# Editing a minibinder against a GntR family regulator

Our starting design is a 68-residue minibinder with two helices. The first lies across the target, a GntR family transcriptional regulator from Bacillota, and the second adds contacts alongside it. Every structure and binding effect here is computed; nothing has been measured.

Target: MFILDYKTKIPIYEQIQSQVINFIALGLLKPNQQLPAVRQLASDLGVNPNTVAKAYQELEKQGYIVSQTGRGTFISDSKAALTSLKKDYLSELKALLVKMKAINVPILEISEVVNSIFEERGIQ

Starting design: SNEALRQELNMFQLLFRPFYASMRRQLRRLRAAGGGGAEEEAEELEKNIKEFQKIYRKQAKVYEKALQ

From the first helix, the binder's Phe12, Leu15 and Phe19 gather around target Phe23. From the second, Phe52 and Ile55 meet target Leu28, and Glu51 forms a salt bridge with target Lys30. This design is our current lead, and each candidate is built on, and compared with, the lead of the moment.

## Asn10Tyr/Phe19Glu/Lys65Tyr

In silico, Asn10Tyr/Phe19Glu/Lys65Tyr should lower affinity sharply. No reliable pose emerges. Binder Phe19 had rested among target Phe23, Leu29, Pro36 and Leu41, a costly place to bury a charge. That makes the glutamate a suspect, though we cannot separate it from the two tyrosines.

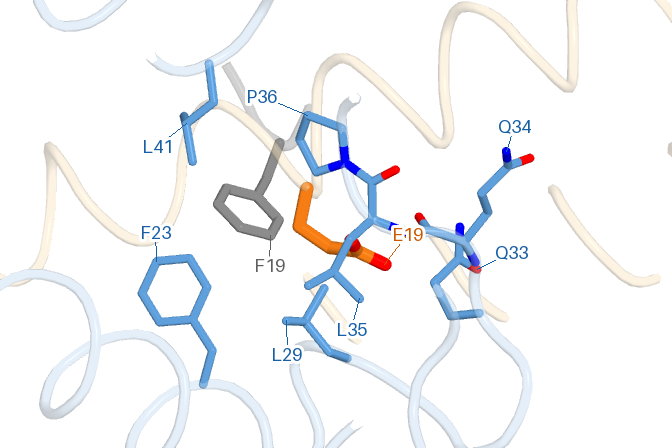
Phe19Glu, laid onto the earlier pose near target Phe23, Leu29, Pro36 and Leu41, with the old side chain gray, the new one orange and target residues blue. These views use one predicted model apiece and draw its polar contacts as dashes; a bond that most other predictions lack is treated as absent in the text.

## Pro18Arg

Pro18Arg pushes predicted binding far downward. The proline sat against target Leu41 and Asp44, and you might expect arginine to pair with that aspartate. Yet the binder finds no dependable placement, perhaps because the long side chain lacks room.

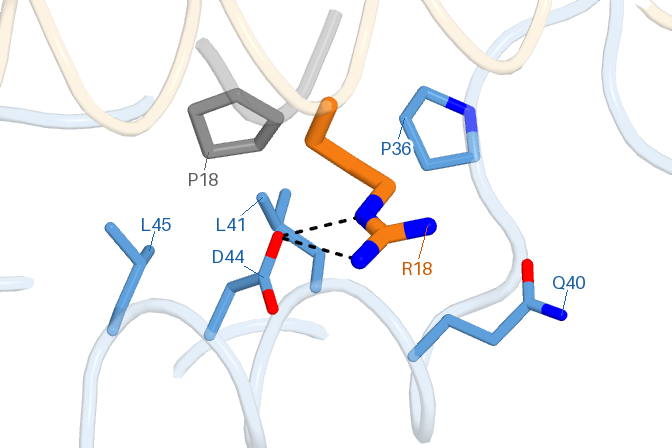
Pro18Arg beside target Leu41, Asp44 and Leu45.

## Leu15Trp

The expected effect of Leu15Trp on affinity is strongly detrimental. Tryptophan keeps the leucine's contacts with target Gln19, Phe23 and Leu45, and adds Ile16 and Leu41. But binder Met11 leaves target Gln15 and Gln19 for Ile3 and Leu4, suggesting that the large ring disturbs its neighbours.

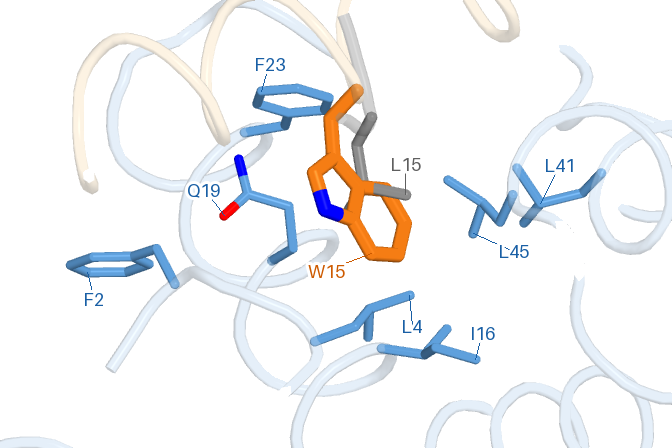
Leu15Trp among target Ile16, Gln19, Phe23, Leu41 and Leu45.

## Glu8Asn

Once Glu8Asn is made, the binder is predicted to grip more loosely than the current lead. Its backbone hydrogen bond to target Gln19 survives, while more distant contacts with target Phe23, Leu26 and Gln33 drop away. Asparagine favours helices less than glutamate does, which may contribute.

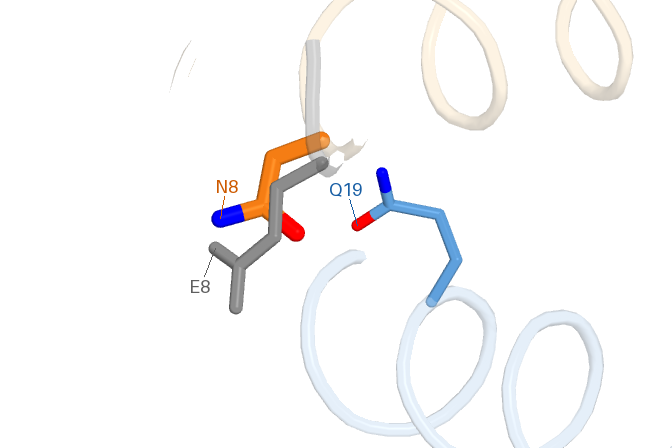
Glu8Asn next to target Gln19.

## Pro18Ala

The sequence containing Pro18Ala binds more tightly in the model, and becomes the current lead. Alanine gives up target Leu41 but still touches Asp44, which now forms a salt bridge with binder Arg25. Binder Met11 also reaches target Ile16, although some contacts with target Gln33 and Leu26 go. Alanine plausibly restores the helical hydrogen bond that proline cannot donate, without arginine's bulk.

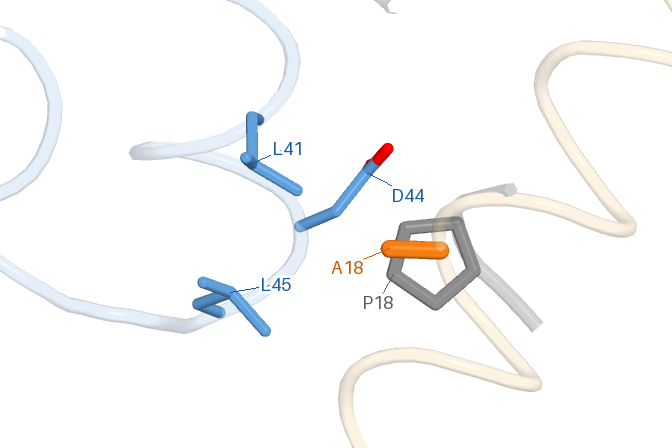
Pro18Ala facing target Leu41, Asp44 and Leu45.

## Asn48Leu

By computation, Asn48Leu should leave affinity essentially unaltered. Asparagine touched target Lys30, and leucine touches both Lys30 and Gln33. These polar loop residues probably offer a greasy side chain little reward, and we keep the asparagine.

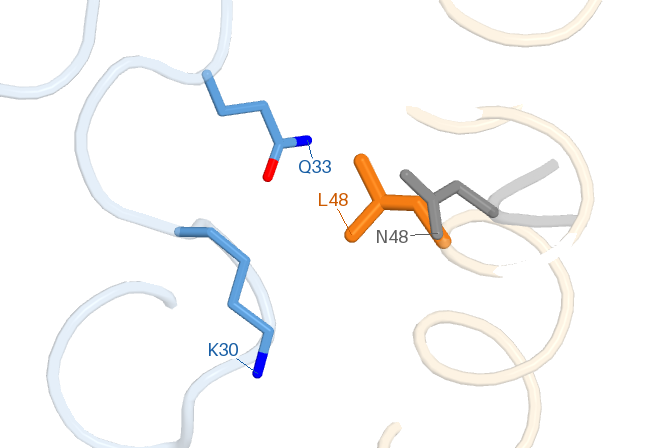
Asn48Leu near target Lys30 and Gln33.

## Tyr63His

Tyr63His moves modelled binding downward. In the current lead, this second-helix tyrosine hydrogen-bonds to target Gln19, having paired with target Asn22 at the start. Histidine makes no lasting contact, presumably because it is too short to span the gap.

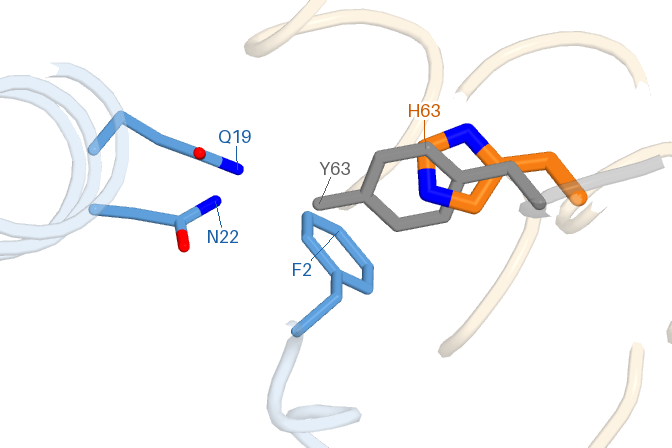
Tyr63His with target Phe2, Gln19 and Asn22.

## Phe12Pro/Ala18Ile/Glu51Asp

For Phe12Pro/Ala18Ile/Glu51Asp, the predicted effect is heavily detrimental. The pose shifts. Position 12 loses target Phe23 and Leu28, and the shorter acid at 51 loses the salt bridge to target Lys30, while Ile18 adds target Leu41 and Leu45. A mid-helix proline is a likely liability, but the edits are not separated here.

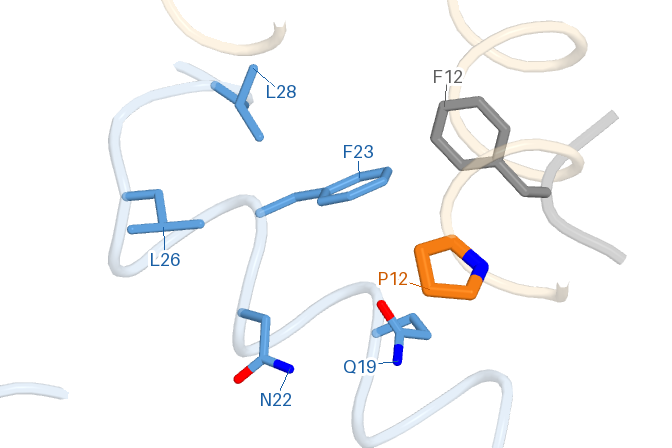
Phe12Pro near target Gln19, Phe23 and Leu28.

## Phe19Tyr

With Phe19Tyr, we expect a far looser grip than the current lead's. The ring stays among target Phe23, Leu29, Pro36 and Leu41, exchanging Val20 for Leu35. So the contacts look similar, and the likely cost is a hydroxyl stripped of water in a hydrophobic pocket with no hydrogen-bond partner.

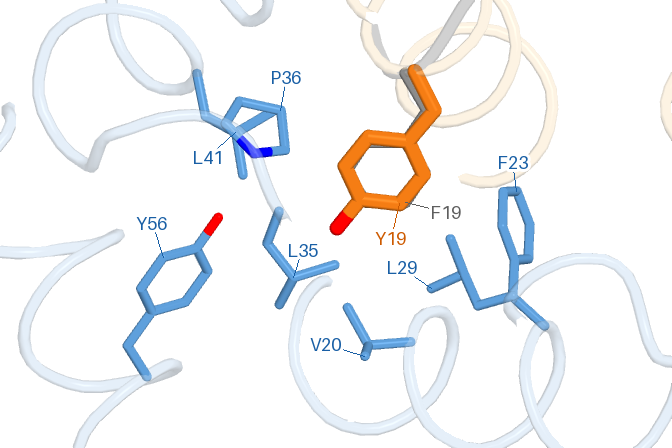
Phe19Tyr among target Val20, Phe23, Leu29, Leu35, Pro36 and Leu41.

## Phe12Thr

The candidate carrying Phe12Thr is computed to bind much more loosely. Threonine hydrogen-bonds to target Gln19 and still touches Phe23, but no longer reaches Leu28. A new polar bond apparently cannot replace the broad surface of an aromatic ring.

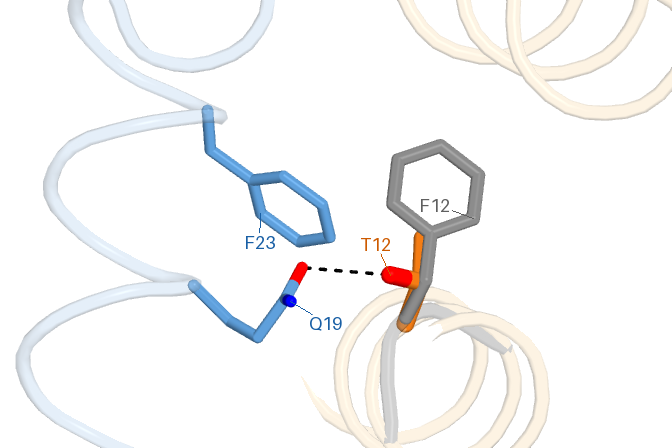
Phe12Thr beside target Gln19 and Phe23, with the old binder laid onto the new pose.

## Leu15Ala/Gln59Asn/Tyr63Gln

In silico, Leu15Ala/Gln59Asn/Tyr63Gln should reduce affinity greatly. Alanine abandons target Gln19 and Phe23 and only grazes Leu45. Position 59 lets go of target Leu26, position 63 loses its bond to target Gln19, and the pose moves. All three side chains shrink, so the loss may well be shared.

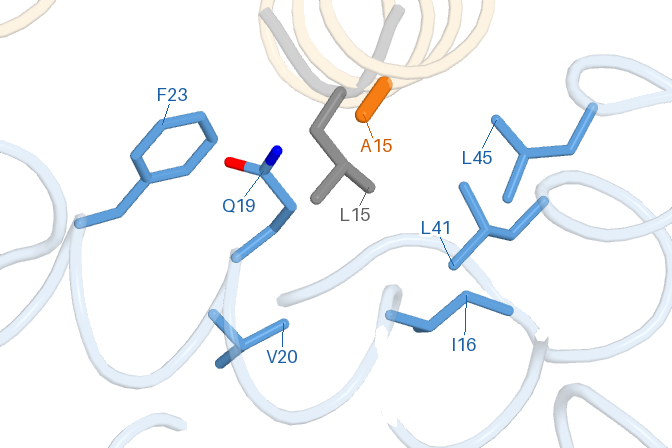
Leu15Ala near target Gln19, Phe23 and Leu45.

## Tyr56Val

Tyr56Val drives predicted binding steeply down. The tyrosine only brushed target Leu28; valine rests against it, while binder Phe12 loses that same contact. This hardly accounts for so large a drop. Perhaps the tyrosine supports the binder's own fold or holds Phe12 in place.

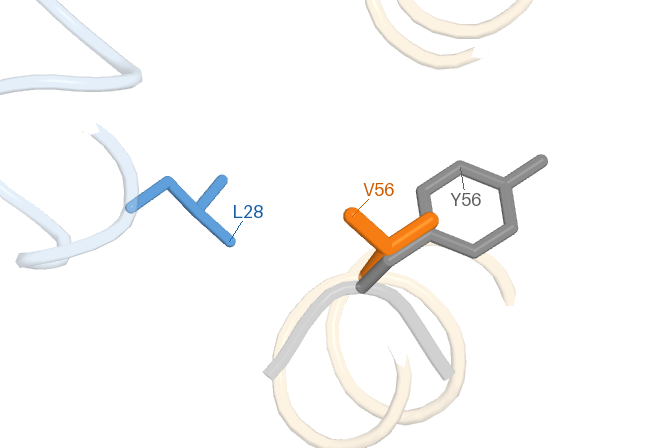
Tyr56Val next to target Leu28.

## Phe16His/Ser22Phe/Ile55Leu

The computed effect of Phe16His/Ser22Phe/Ile55Leu is beneficial, and all three edits enter the current lead. Serine at 22 touched only target Pro36, whereas phenylalanine covers Gln34, Leu35 and Pro36, and binder Gln26 gains a hydrogen bond to target Gln34. Leu55 adds target Gly27 to Leu28. Position 16 skims target Phe23 before and after. Fuller coverage of the target's loop is a reasonable explanation, though no single edit can claim the gain.

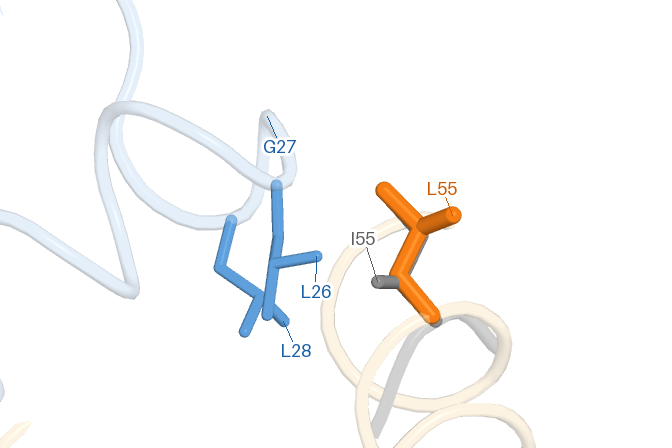
Ile55Leu alongside target Leu26, Gly27 and Leu28.

## Gln7Met

After Gln7Met, the binder should hold on about as tightly as the current lead, in the model. Methionine keeps the contact with target Gln15 but drops the hydrogen bond to the backbone of target Thr8. That bond seems to be worth little, and we retain glutamine.

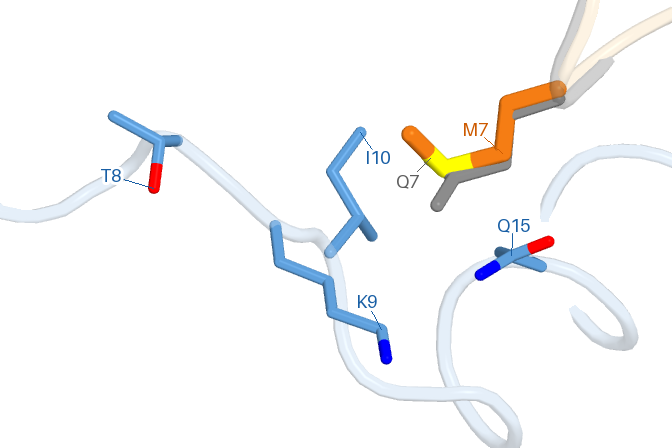
Gln7Met near target Thr8 and Gln15.

## Phe12Arg

The sequence with Phe12Arg is predicted to bind far more weakly. Arginine touches target Gln19 and Phe23 and hydrogen-bonds to Asn22, but misses Leu28. Binder Glu8 and Tyr63 also lose their bonds to target Gln19. As with threonine, a polar gain seems poor compensation for the ring.

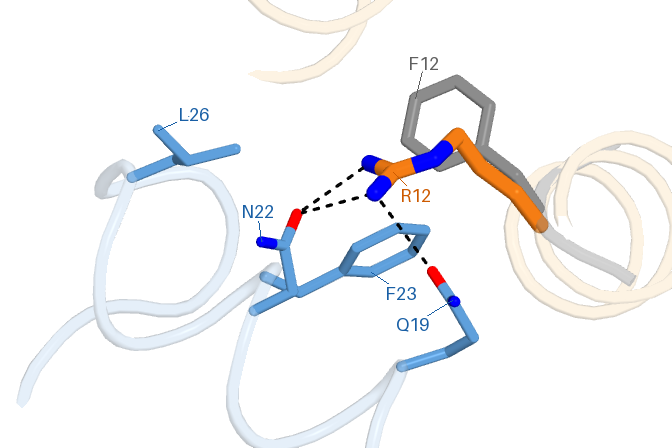
Phe12Arg by target Gln19, Asn22 and Phe23, with the old binder laid onto the new pose.

## Leu14Met

Computationally, Leu14Met should make no real difference to affinity. Methionine settles against target Leu45, which leucine only just reached. This contact is probably too peripheral to matter, and leucine stays.

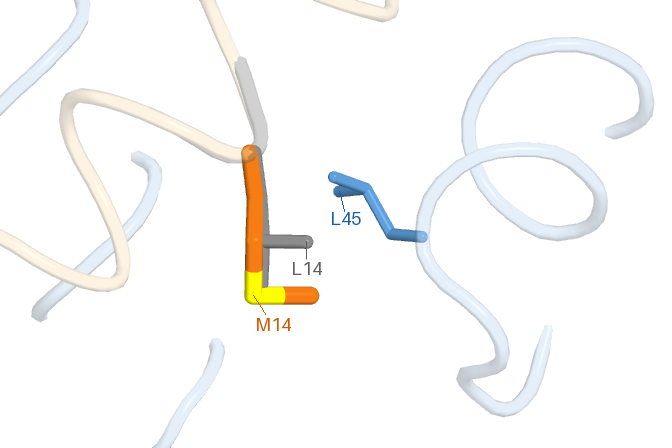
Leu14Met beside target Leu45.

## Met23Arg/Asn48His/Phe52Met

Basically, Met23Arg/Asn48His/Phe52Met moves predicted binding nowhere. Arginine turns a faint contact with target Gln33 into a fuller one and hydrogen-bonds to the Gln34 backbone. Met52 loses target Phe23 and nearly loses Leu28, while position 48 remains marginal. Gains and losses may cancel, and the current lead stands.

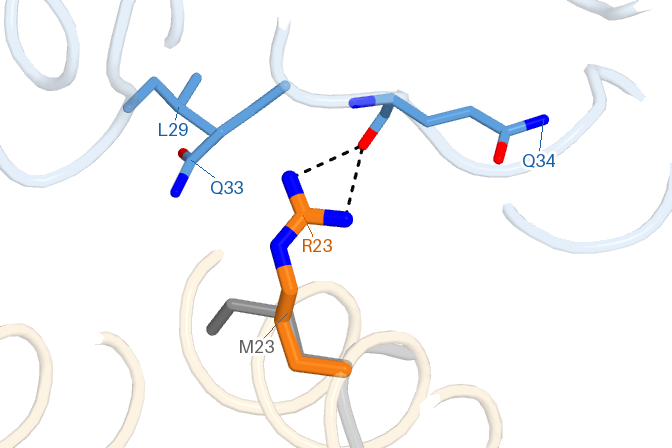
Met23Arg near target Leu29, Gln33 and Gln34.

## Glu8Arg/Phe19Tyr/Glu51Ile

We expect Glu8Arg/Phe19Tyr/Glu51Ile to be very detrimental to affinity. Position 8 keeps its backbone bond to target Gln19, but Tyr19 loses target Phe23, and Ile51 cannot form the salt bridge with target Lys30. Phe19Tyr alone was costly in an earlier lead, so it may explain much of this.

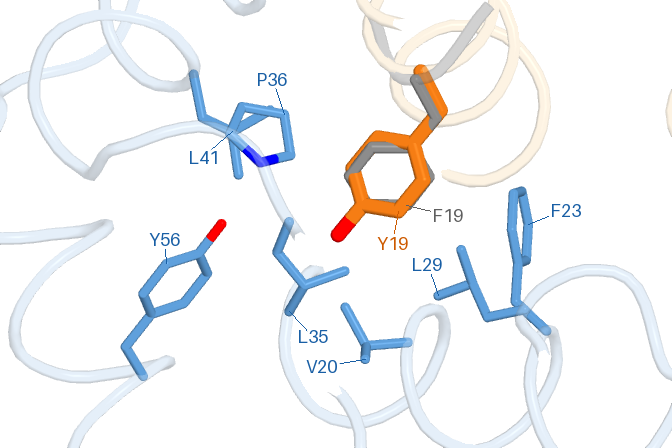
Phe19Tyr with target Phe23, Leu29, Leu35, Pro36 and Leu41.

## Phe19Asn/Phe22Leu/Tyr56Glu

Once Phe19Asn/Phe22Leu/Tyr56Glu is made, the predicted grip is much looser than the current lead's. No trustworthy pose remains. The edits remove the ring from the pocket by target Leu29 and Leu41, the ring over target Pro36, and the tyrosine near target Leu28. Positions 19 and 56 have each proved sensitive alone, so either could be responsible.

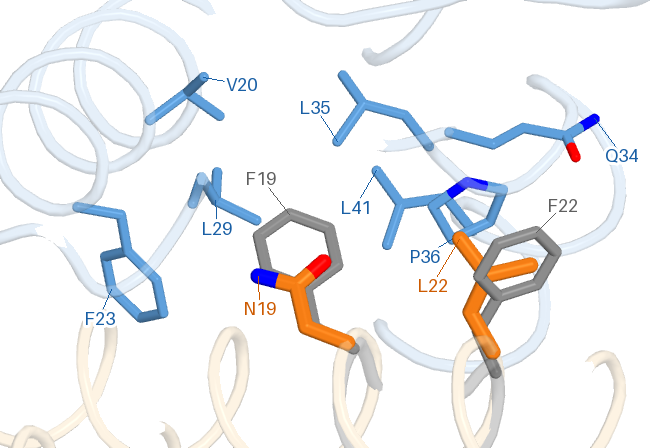
Phe19Asn/Phe22Leu, laid onto the earlier pose near target Phe23, Leu29, Gln34, Pro36 and Leu41.

## The resulting design

The best design overall carries Phe16His/Pro18Ala/Ser22Phe/Ile55Leu. It is predicted to bind far better than the start, with a confidently modelled interface.

Final design: SNEALRQELNMFQLLHRAFYAFMRRQLRRLRAAGGGGAEEEAEELEKNIKEFQKLYRKQAKVYEKALQ

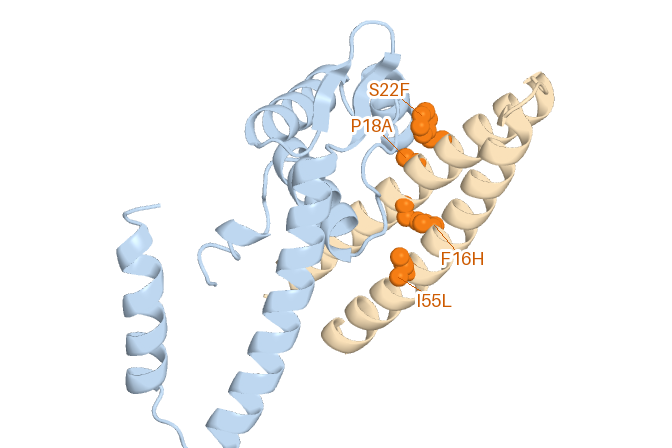
The whole final complex, with the target pale blue, the binder pale orange and the side chains that differ from the start as orange spheres.

## What this target wants from a binder

The predictions favour a closely fitted hydrophobic centre around target Phe23. On the binder, that means phenylalanine at 12, reaching target Leu28; leucine at 15, against target Leu41 and Leu45; and phenylalanine at 19, in the pocket lined by target Leu29, Leu35, Pro36 and Leu41.

Around that centre, they favour a small, helix-friendly alanine at 18, leaving binder Arg25 paired with target Asp44. They favour tyrosine at 63 for reaching target Gln19, and keeping Glu8 and Tyr56, although contacts explain those two less well. Phe22 and Leu55 along the target's loop are supported only as a group with His16. The salt bridge from binder Glu51 to target Lys30 looks worth keeping, but was never tested alone.

The predictions argue against polar or charged side chains at 12 and 19, even tyrosine at 19, and against tryptophan at 15 or arginine at 18. Edge positions 7, 14 and 48 tolerate the swaps tried, but gain nothing from them. For this target, the models favour a well-fitted centre over extra contacts at the rim.